Client: My target is a DUF393 domain-containing protein from Pseudomonadota. The site mixes a strand's exposed backbone, which needs hydrogen-bond partners, with small hydrophobic side chains and polar loops. How does one binder satisfy them all?

The target sequence is: MGDPSTVYYDGGCPVCSREVQFYQGCGGSASFVWVDVTQADEAALGSGLTRDAALARMHLRRADGTIVSGAAAFAEIWWGIHGLRWLGWLLAIPPVGALAEVSYRVFLRMRRLWR

The starting minibinder is: SHYDDDYYIVVEARPKRRPDYVTFNINVFIYRDDDKPEFRVQFSVTFDDDDDDRVWKLPINFKGREVLIEVYKKDGYYYIRIRSKNYDREERIQ

Predicted starting complex, target first:
């Protein structure tokens, strides 16, 4: 039993917000505190994370203070959500994780077109 | 509620209920007698029916002071507790 991880997400992004709401309805979501970066002062984001970085891509802070972002953050979330752990295992394979990160970067670019 | 001589804290909590769980969308503001907060954070936590003893903790730093925000269920009601060195307040949110 570890302390919960904190997820920092862009609440101004409708896709990102819908995804977070989906995770909150899944079993295992009790492992995370979900912080909306658009509604938080930078002091609430903790050390090592700026508002601009947190808005540019999703970040996750583990209980020990370690920060991961992008595809690595999604893998950690999926590992903690019942029924989605197999997706977390897939991202742990280096070529799969690299492809997921590229795909996420493309999504972030496309998000600018309709955000 | 007053945090110290110069500040007061406002908490807003909105539940979103489903048959098997409830999610709280919580805002914490710290004011110093003006029309905009000196600090704000919005976060969400979820309680399902099977996990009555979970305590959600969000540590924050406000002007060099460590402040710990806790959310939990106790005796069938939901509470938020805000703690720092010189402050400790529990408020029922549901």
């Amino acid at each position: 039993m570890g302390d919960p991880s904190t997820v920092y997400y862009d609440g101004g992004c409708p896709v990102c917000s819908r995804e977070v709401q989906f995770y909150q309805g899944c079993g295992g979501s009790a492992s995370f505190v979900w912080v909306d970066v658009t509604q938080a002062d930078e002091a609430a984001l903790g050390s090592g994370l700026t508002r601009d970085a947190a808005l540019a891509r999703m970040h996750l802070r583990r209980a020990d203070g370690t920060i991961v972002s992008g595809a690595a953050a999604f893998a950690e979330i999926w590992w903690g959500i019942h029924g989605l752990r197999w997706l977390g295992w897939l991202l742990a394979i280096p070529p799969v994780g690299a492809l997921a990160e590229v795909s996420y970067r493309v999504f972030l670019r496309m998000r600018r077109l309709w955000r | 509620s007053h945090y110290d001589d110069d500040y007061y804290i406002v908490v807003e909590a909105r539940p979103k209920r489903r048959p098997d769980y409830v999610t709280f969308n919580i805002n914490v503001f710290i004011y110093r007698d003006d029309d905009k907060p000196e600090f704000r954070v919005q976060f969400s936590v979820t309680f399902d029916d099977d996990d009555d003893d979970r305590v959600w903790k969000l540590p924050i730093n406000f002007k060099g002071r460590e402040v710990l925000i806790e959310v939990y269920k106790k005796d069938g009601y939901y509470y938020i507790r805000i703690r720092s060195k010189n402050y400790d307040r529990e408020e029922r949110i549901q």

Consultant: It begins by pairing its third strand with the target's backbone at Trp34, Asp36, Gln39 and Asp41. Binder Phe43 covers target Val33 and Val35, and binder Phe39 covers target Ala43 and Ala44. All structures and outcomes here are model predictions, with no experimental check. Each trial makes swaps in the reference, the leading binder at that point, and is compared with it.

Client: What happens with Thr46 to Val, on the third strand?

Consultant: Computed binding goes up, making this the reference. Threonine only grazes the target's Gln24, Ser29 and Ala30, whereas valine rests against Gln24. Replacing a hydroxyl with a methyl probably suits the hydrocarbon part of that glutamine.

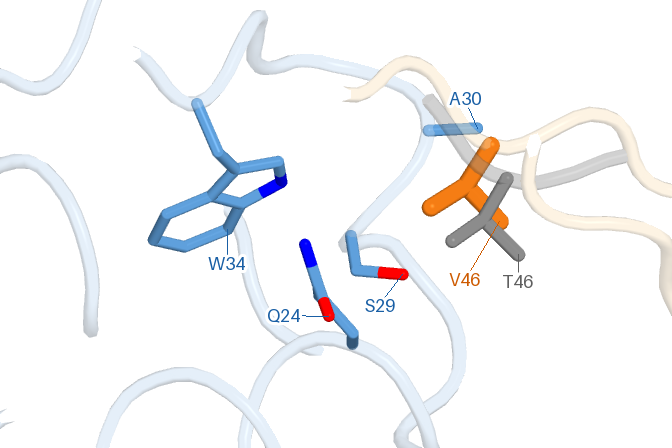
Thr46 to Val near target Gln24, Ser29, Ala30 and Trp34, with the old side chain gray, the new one orange and target residues blue. The close-ups each come from a single predicted structure, whose polar contacts are dashed; the text follows the consensus of the predictions, so the two can differ.

Client: And Gln42 to Asn, on the same strand?

Consultant: Computed binding holds steady, so the reference stays. The shorter amide adds contact with target Gln39, but the backbone hydrogen bonds to target Asp36 and Gln39 are the same with either residue.

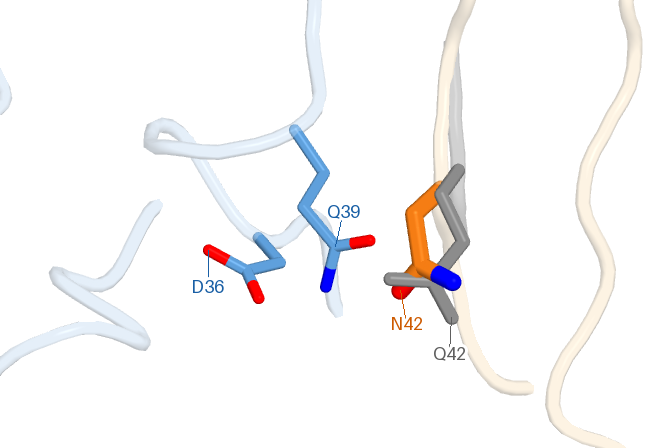
Gln42 to Asn beside target Asp36 and Gln39.

Client: What about Gln42 to His with Arg54 to Ile?

Consultant: The pair underperforms in silico. Histidine keeps the backbone bonds and touches target Gln39. At loop position 54, arginine skims target Ala30 and Ser31, and isoleucine only Ala30. These small differences explain little, and neither swap can be blamed alone.

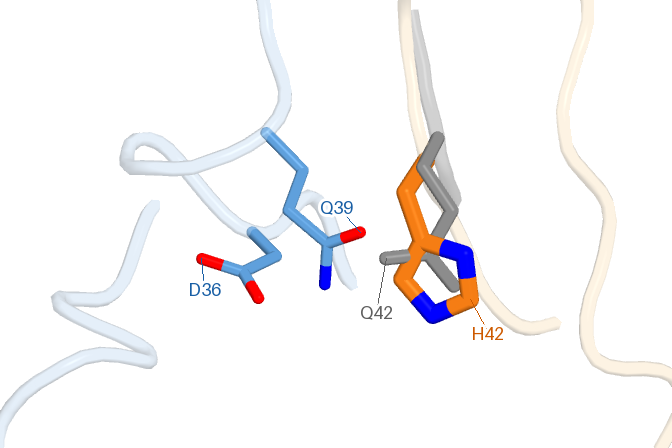
Gln42 to His with target Asp36 and Gln39.

Client: Suppose Gln42 to Asn comes with Glu38 to Asp.

Consultant: That outperforms the reference in silico and replaces it. Asn42 again meets target Gln39, while either acid at strand position 38 hardly reaches target Asp41. Since Asn42 alone is neutral, Asp38 or the combination seems responsible, though the contacts don't show how.

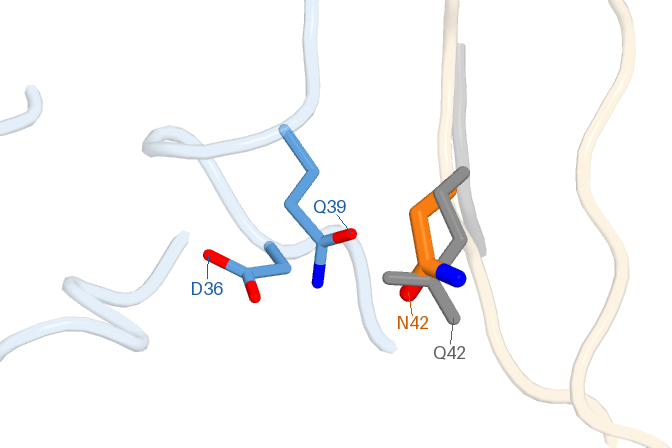
Gln42 to Asn next to target Asp36 and Gln39.

Client: How does Asp5 to Gly fare, in the binder's helix?

Consultant: Computed binding goes down. Neither residue has a lasting contact with the target. Glycine's flexibility often destabilizes helices, so the cost may lie in the binder's own fold.

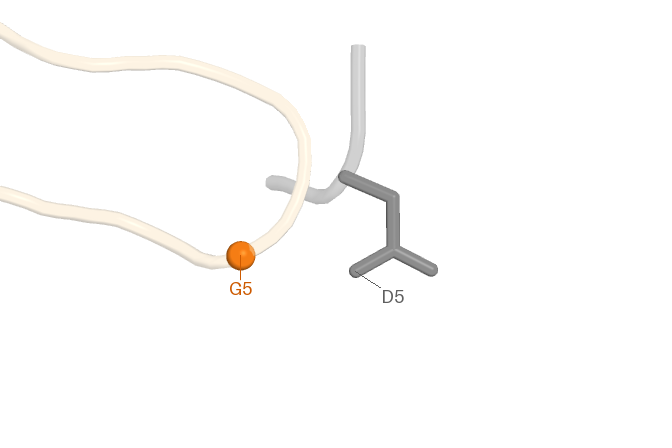
Asp5 to Gly, with no target residue near enough to draw.

Client: What of Thr23 to Ile with Ser44 to Asn?

Consultant: Together they send computed binding up and become the reference. On the second strand, Ile23 settles against target Gln24, which threonine only brushes. Asn44 reaches Gln24 too, keeping its backbone pairing with target Trp34. Binder Val55 and Trp56 gain hydrogen bonds to target Asp3 and Thr6, although some hydrophobic contacts lapse. Covering Gln24 may help, but the credit cannot be divided.

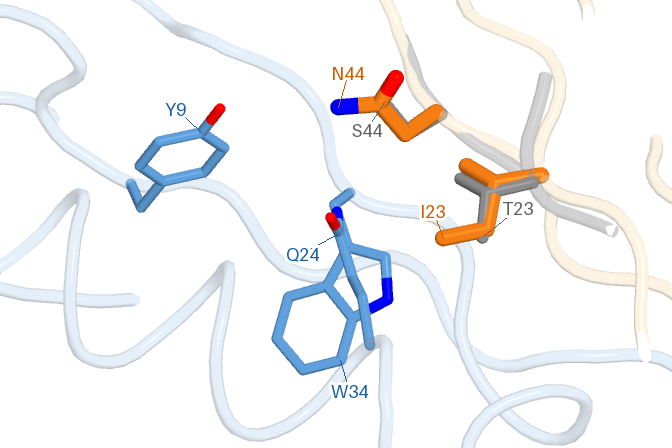
Ser44 to Asn and Thr23 to Ile around target Tyr9, Gln24 and Trp34.

Client: Next are Glu12 to Arg, Asn44 back to Ser, and Trp56 to Gln.

Consultant: The trio outperforms in silico, and all three carry forward. Position 12, on the first strand, stays clear of the target. Ser44 gives up side-chain contact with target Gln24 and Trp34 but retains the backbone pairing.

On the fourth strand, Trp56 lies against target Pro4, Val33 and Val35 and bonds to Thr6; Gln56 instead hydrogen-bonds to the backbone of target Ala30. Binder Lys57 gains a salt bridge with target Asp3, and binder Leu58 reaches target Val33. Removing the bulky ring may let these neighbors settle, though no swap is isolated.

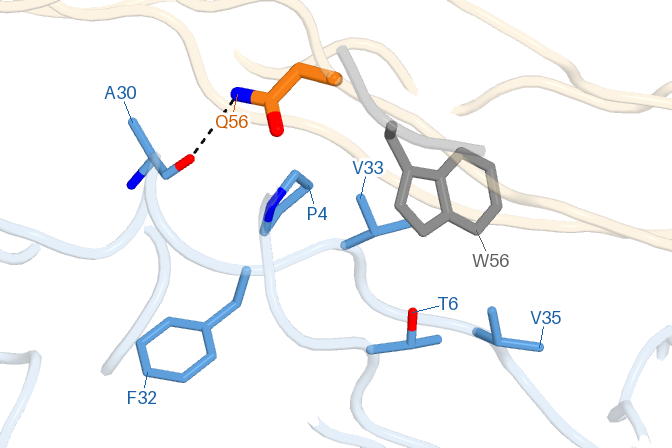
Trp56 to Gln among target Pro4, Thr6, Ala30, Phe32, Val33 and Val35.

Client: What do Arg54 to Gln and Lys57 to Leu do?

Consultant: Down goes computed binding. In the reference, Arg54 lies against target Met1 and Ala30 and hydrogen-bonds to the backbone of Gly2 and Ala30; glutamine scarcely reaches Ala30. Leu57 still touches target Asp3 but cannot form a salt bridge. Either loss could matter.

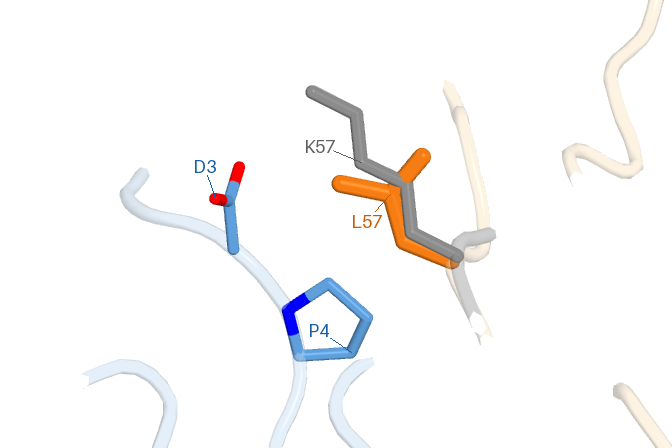
Lys57 to Leu by target Asp3 and Pro4.

Client: And Val41 to Ile with Lys57 to Arg?

Consultant: This variant underperforms in silico. Ile41, on the third strand, keeps valine's contact with target Ala44 and adds Val35. Arg57 preserves the salt bridge but fits less closely against target Asp3, and binder Arg54 loses its bond to target Ala30. The larger Ile41 may nudge the binder out of position.

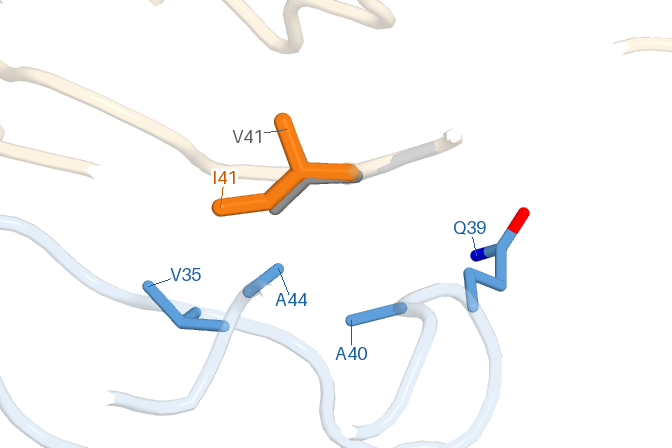
Val41 to Ile near target Val35, Gln39, Ala40 and Ala44.

Client: How about Asp48 to Phe, further along the third strand?

Consultant: Computed binding goes down sharply. Aspartate only skirts target Gly28 and Ala30, and with phenylalanine the binder has no reliably predicted placement, so new contacts cannot be read. The bulk or the lost charge could be responsible.

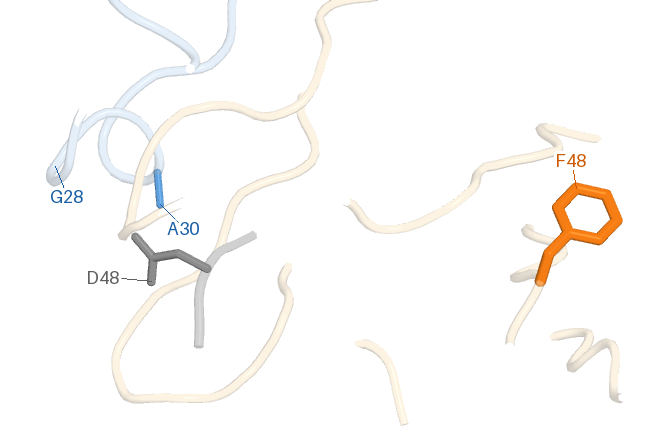
Asp48 to Phe, laid onto the earlier design's pose, near target Gly28 and Ala30.

Client: What comes of Phe39 to Tyr with Ile60 to Val?

Consultant: They lower computed binding. Tyrosine still covers target Ala43 and Ala44, adding contact with Asp41 and a hydrogen bond to Ala44's backbone. Val60, on the fourth strand, touches Ala44 just as isoleucine does. Burying a hydroxyl or shrinking a hydrophobic side chain might cost more than the new bond repays.

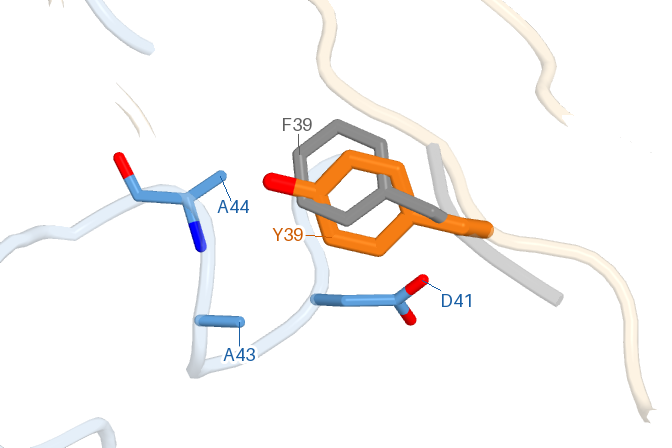
Phe39 to Tyr beside target Asp41, Ala43 and Ala44.

Client: Take Arg54 to His with Leu58 to Met.

Consultant: These underperform in silico by a wide margin. Histidine keeps arginine's contacts with target Met1 and Ala30 but misses the bond to Gly2. Leu58 spans target Val33 and Val35, whereas methionine meets only Val35. Arginine's reach and leucine's branching may both count.

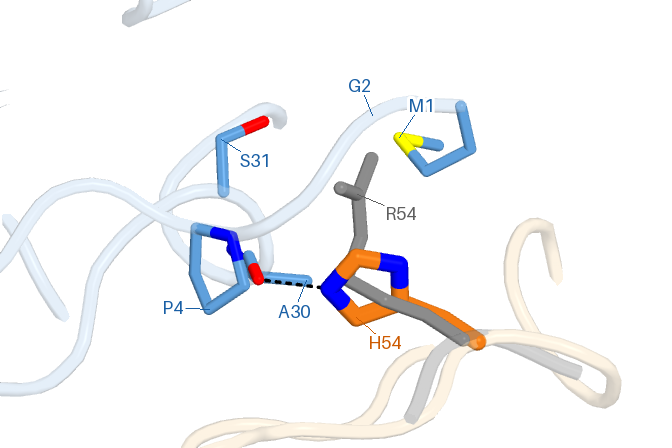
Arg54 to His with target Met1, Gly2, Pro4, Ala30 and Ser31.

Client: What if Leu58 to Met comes with Val55 to Phe?

Consultant: Computed binding drops steeply. Either residue at loop position 55 only grazes target Pro4. Met58 again misses target Val33, and binder Arg54 loses its bonds to target Gly2 and Ala30. Methionine is the common suspect in both trials, but it never appears alone.

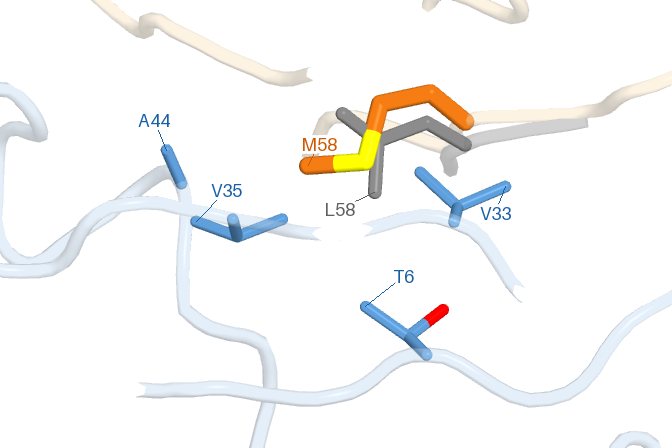
Leu58 to Met near target Thr6, Val33, Val35 and Ala44.

Client: And Lys57 to Arg with Ile60 to Phe?

Consultant: The result is level in silico, leaving the reference in place. Arg57 maintains the salt bridge to target Asp3, and Phe60 keeps the contact with target Ala44. Arginine seems tolerable here, which points toward Ile41 in the earlier pairing, unless Phe60 is compensating.

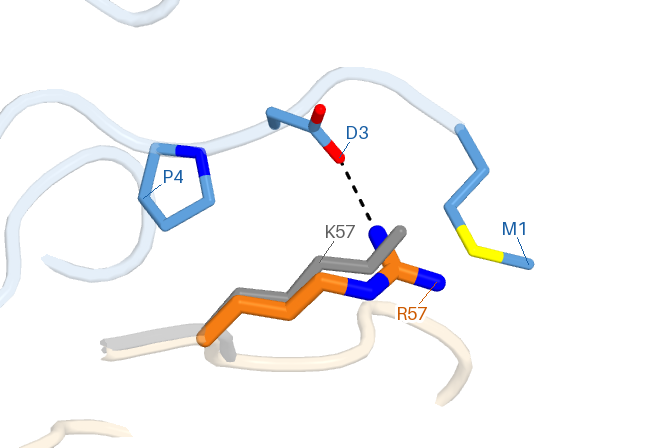
Lys57 to Arg beside target Met1, Asp3 and Pro4.

Client: What about Asn27 to Ser with Asp48 to Asn?

Consultant: Computed binding goes down a long way. Ser27, on the second strand, loses a faint contact with target Gln39. Asn48 skirts target Gly28 and Ala30 as aspartate does, while binder Arg54 loses its bond to Ala30. Asparagine is about aspartate's size, so charge may matter, though Ser27 clouds that inference.

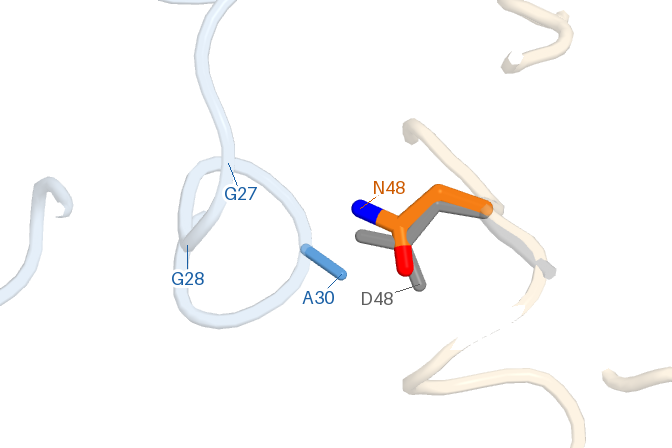
Asp48 to Asn near target Gly27, Gly28 and Ala30.

Client: How do Phe39 to Gln and Asp51 to Phe compare?

Consultant: They underperform badly in silico. Gln39 on the binder abandons target Ala43 and Ala44 for Asp41. Loop residue 51 goes from marginal contact to lying against target Gly28 and Ala30, while binder Arg54 lets go of target Met1 and Ala30. Uncovering the alanines and displacing the arginine are both plausible costs.

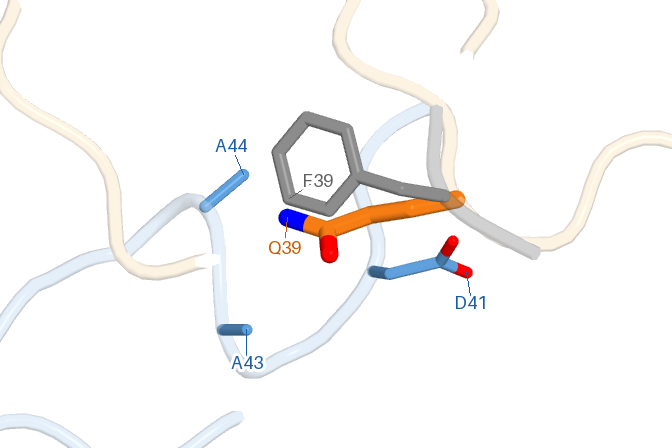
Phe39 to Gln by target Asp41, Ala43 and Ala44.

Client: What does Asp48 to Glu do?

Consultant: Computed binding is essentially unchanged, so aspartate stays. The longer acid bonds to target Gly28's backbone and touches Ala30, while binder Arg54 loses its bond to target Gly2. Both acids do comparably and both uncharged variants fare much worse, suggesting that negative charge matters, perhaps by organizing the binder's neighboring loop.

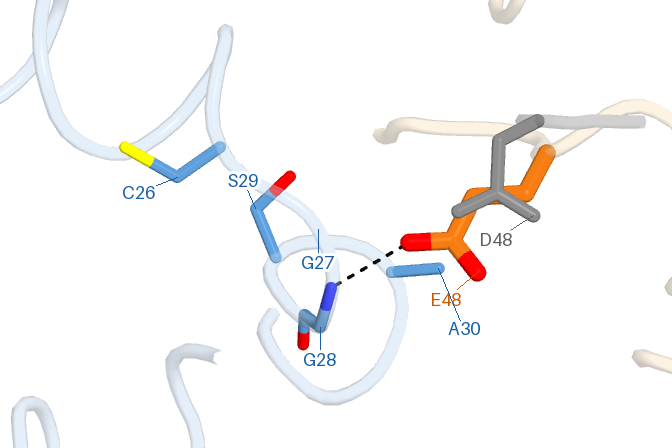
Asp48 to Glu alongside target Cys26, Gly27, Gly28, Ser29 and Ala30.

Client: And Gln56 to Ile?

Consultant: That swap takes computed binding down. Isoleucine cannot make glutamine's hydrogen bond to target Ala30 and only brushes Pro4, Ala30 and Val33. Binder Lys57 also loses target Asp3, and binder Leu58 loses target Val33. Those contacts are missing with Trp56 too, so glutamine probably helps position this strand.

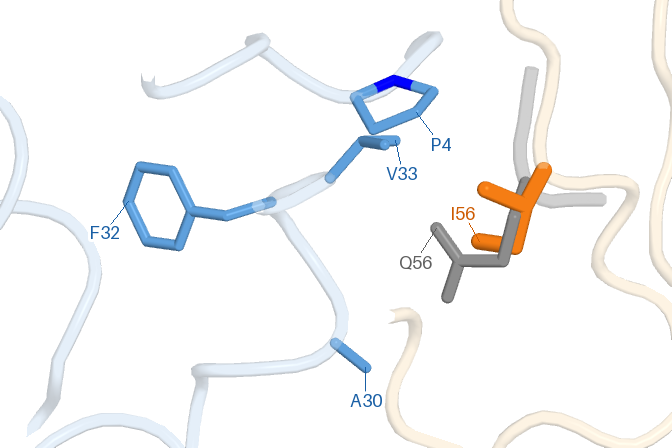
Gln56 to Ile among target Pro4, Ala30, Phe32 and Val33.

Client: Which design comes out on top?

Consultant: The reference from the seventh trial, carrying Glu12 to Arg, Thr23 to Ile, Glu38 to Asp, Gln42 to Asn, Thr46 to Val and Trp56 to Gln. It far outperforms the start in silico, with a confidently predicted interface.

Its sequence is: SHYDDDYYIVVRARPKRRPDYVIFNINVFIYRDDDKPDFRVNFSVVFDDDDDDRVQKLPINFKGREVLIEVYKKDGYYYIRIRSKNYDREERIQ

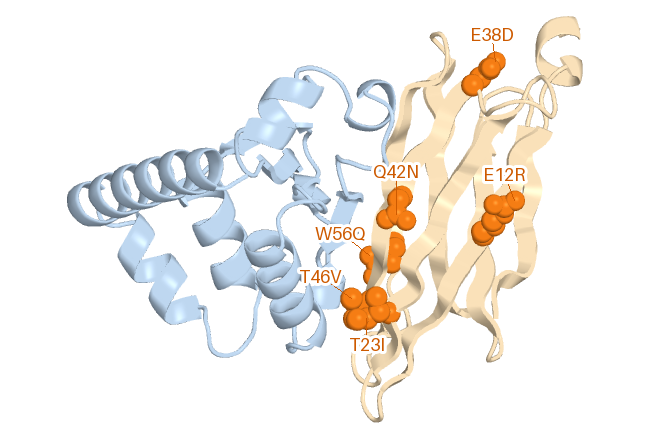
The whole final complex, with the target pale blue, the binder pale orange and side chains that differ from the start as orange spheres.

Client: So what does this target want?

Consultant: The predictions favor backbone pairing through binder positions 40, 42 and 44, flanked by hydrophobic side chains. Phe39, Val41 and Ile60 cover the target's alanine patch at Ala43 and Ala44; Phe43, Val45 and Leu58 cover its strand valines; and Ile23 and Val46 meet its Gln24.

At the polar edge, they favor binder Arg54 and Gln56 bonding to target backbone, a positive side chain at 57 facing target Asp3, and an acid at 48. They argue against glycine at binder position 5, isoleucine at 56 and phenylalanine at 48. More tentatively, because these swaps come in pairs, they discourage polar groups at 39, extra bulk at 41, methionine at 58 and replacing Arg54.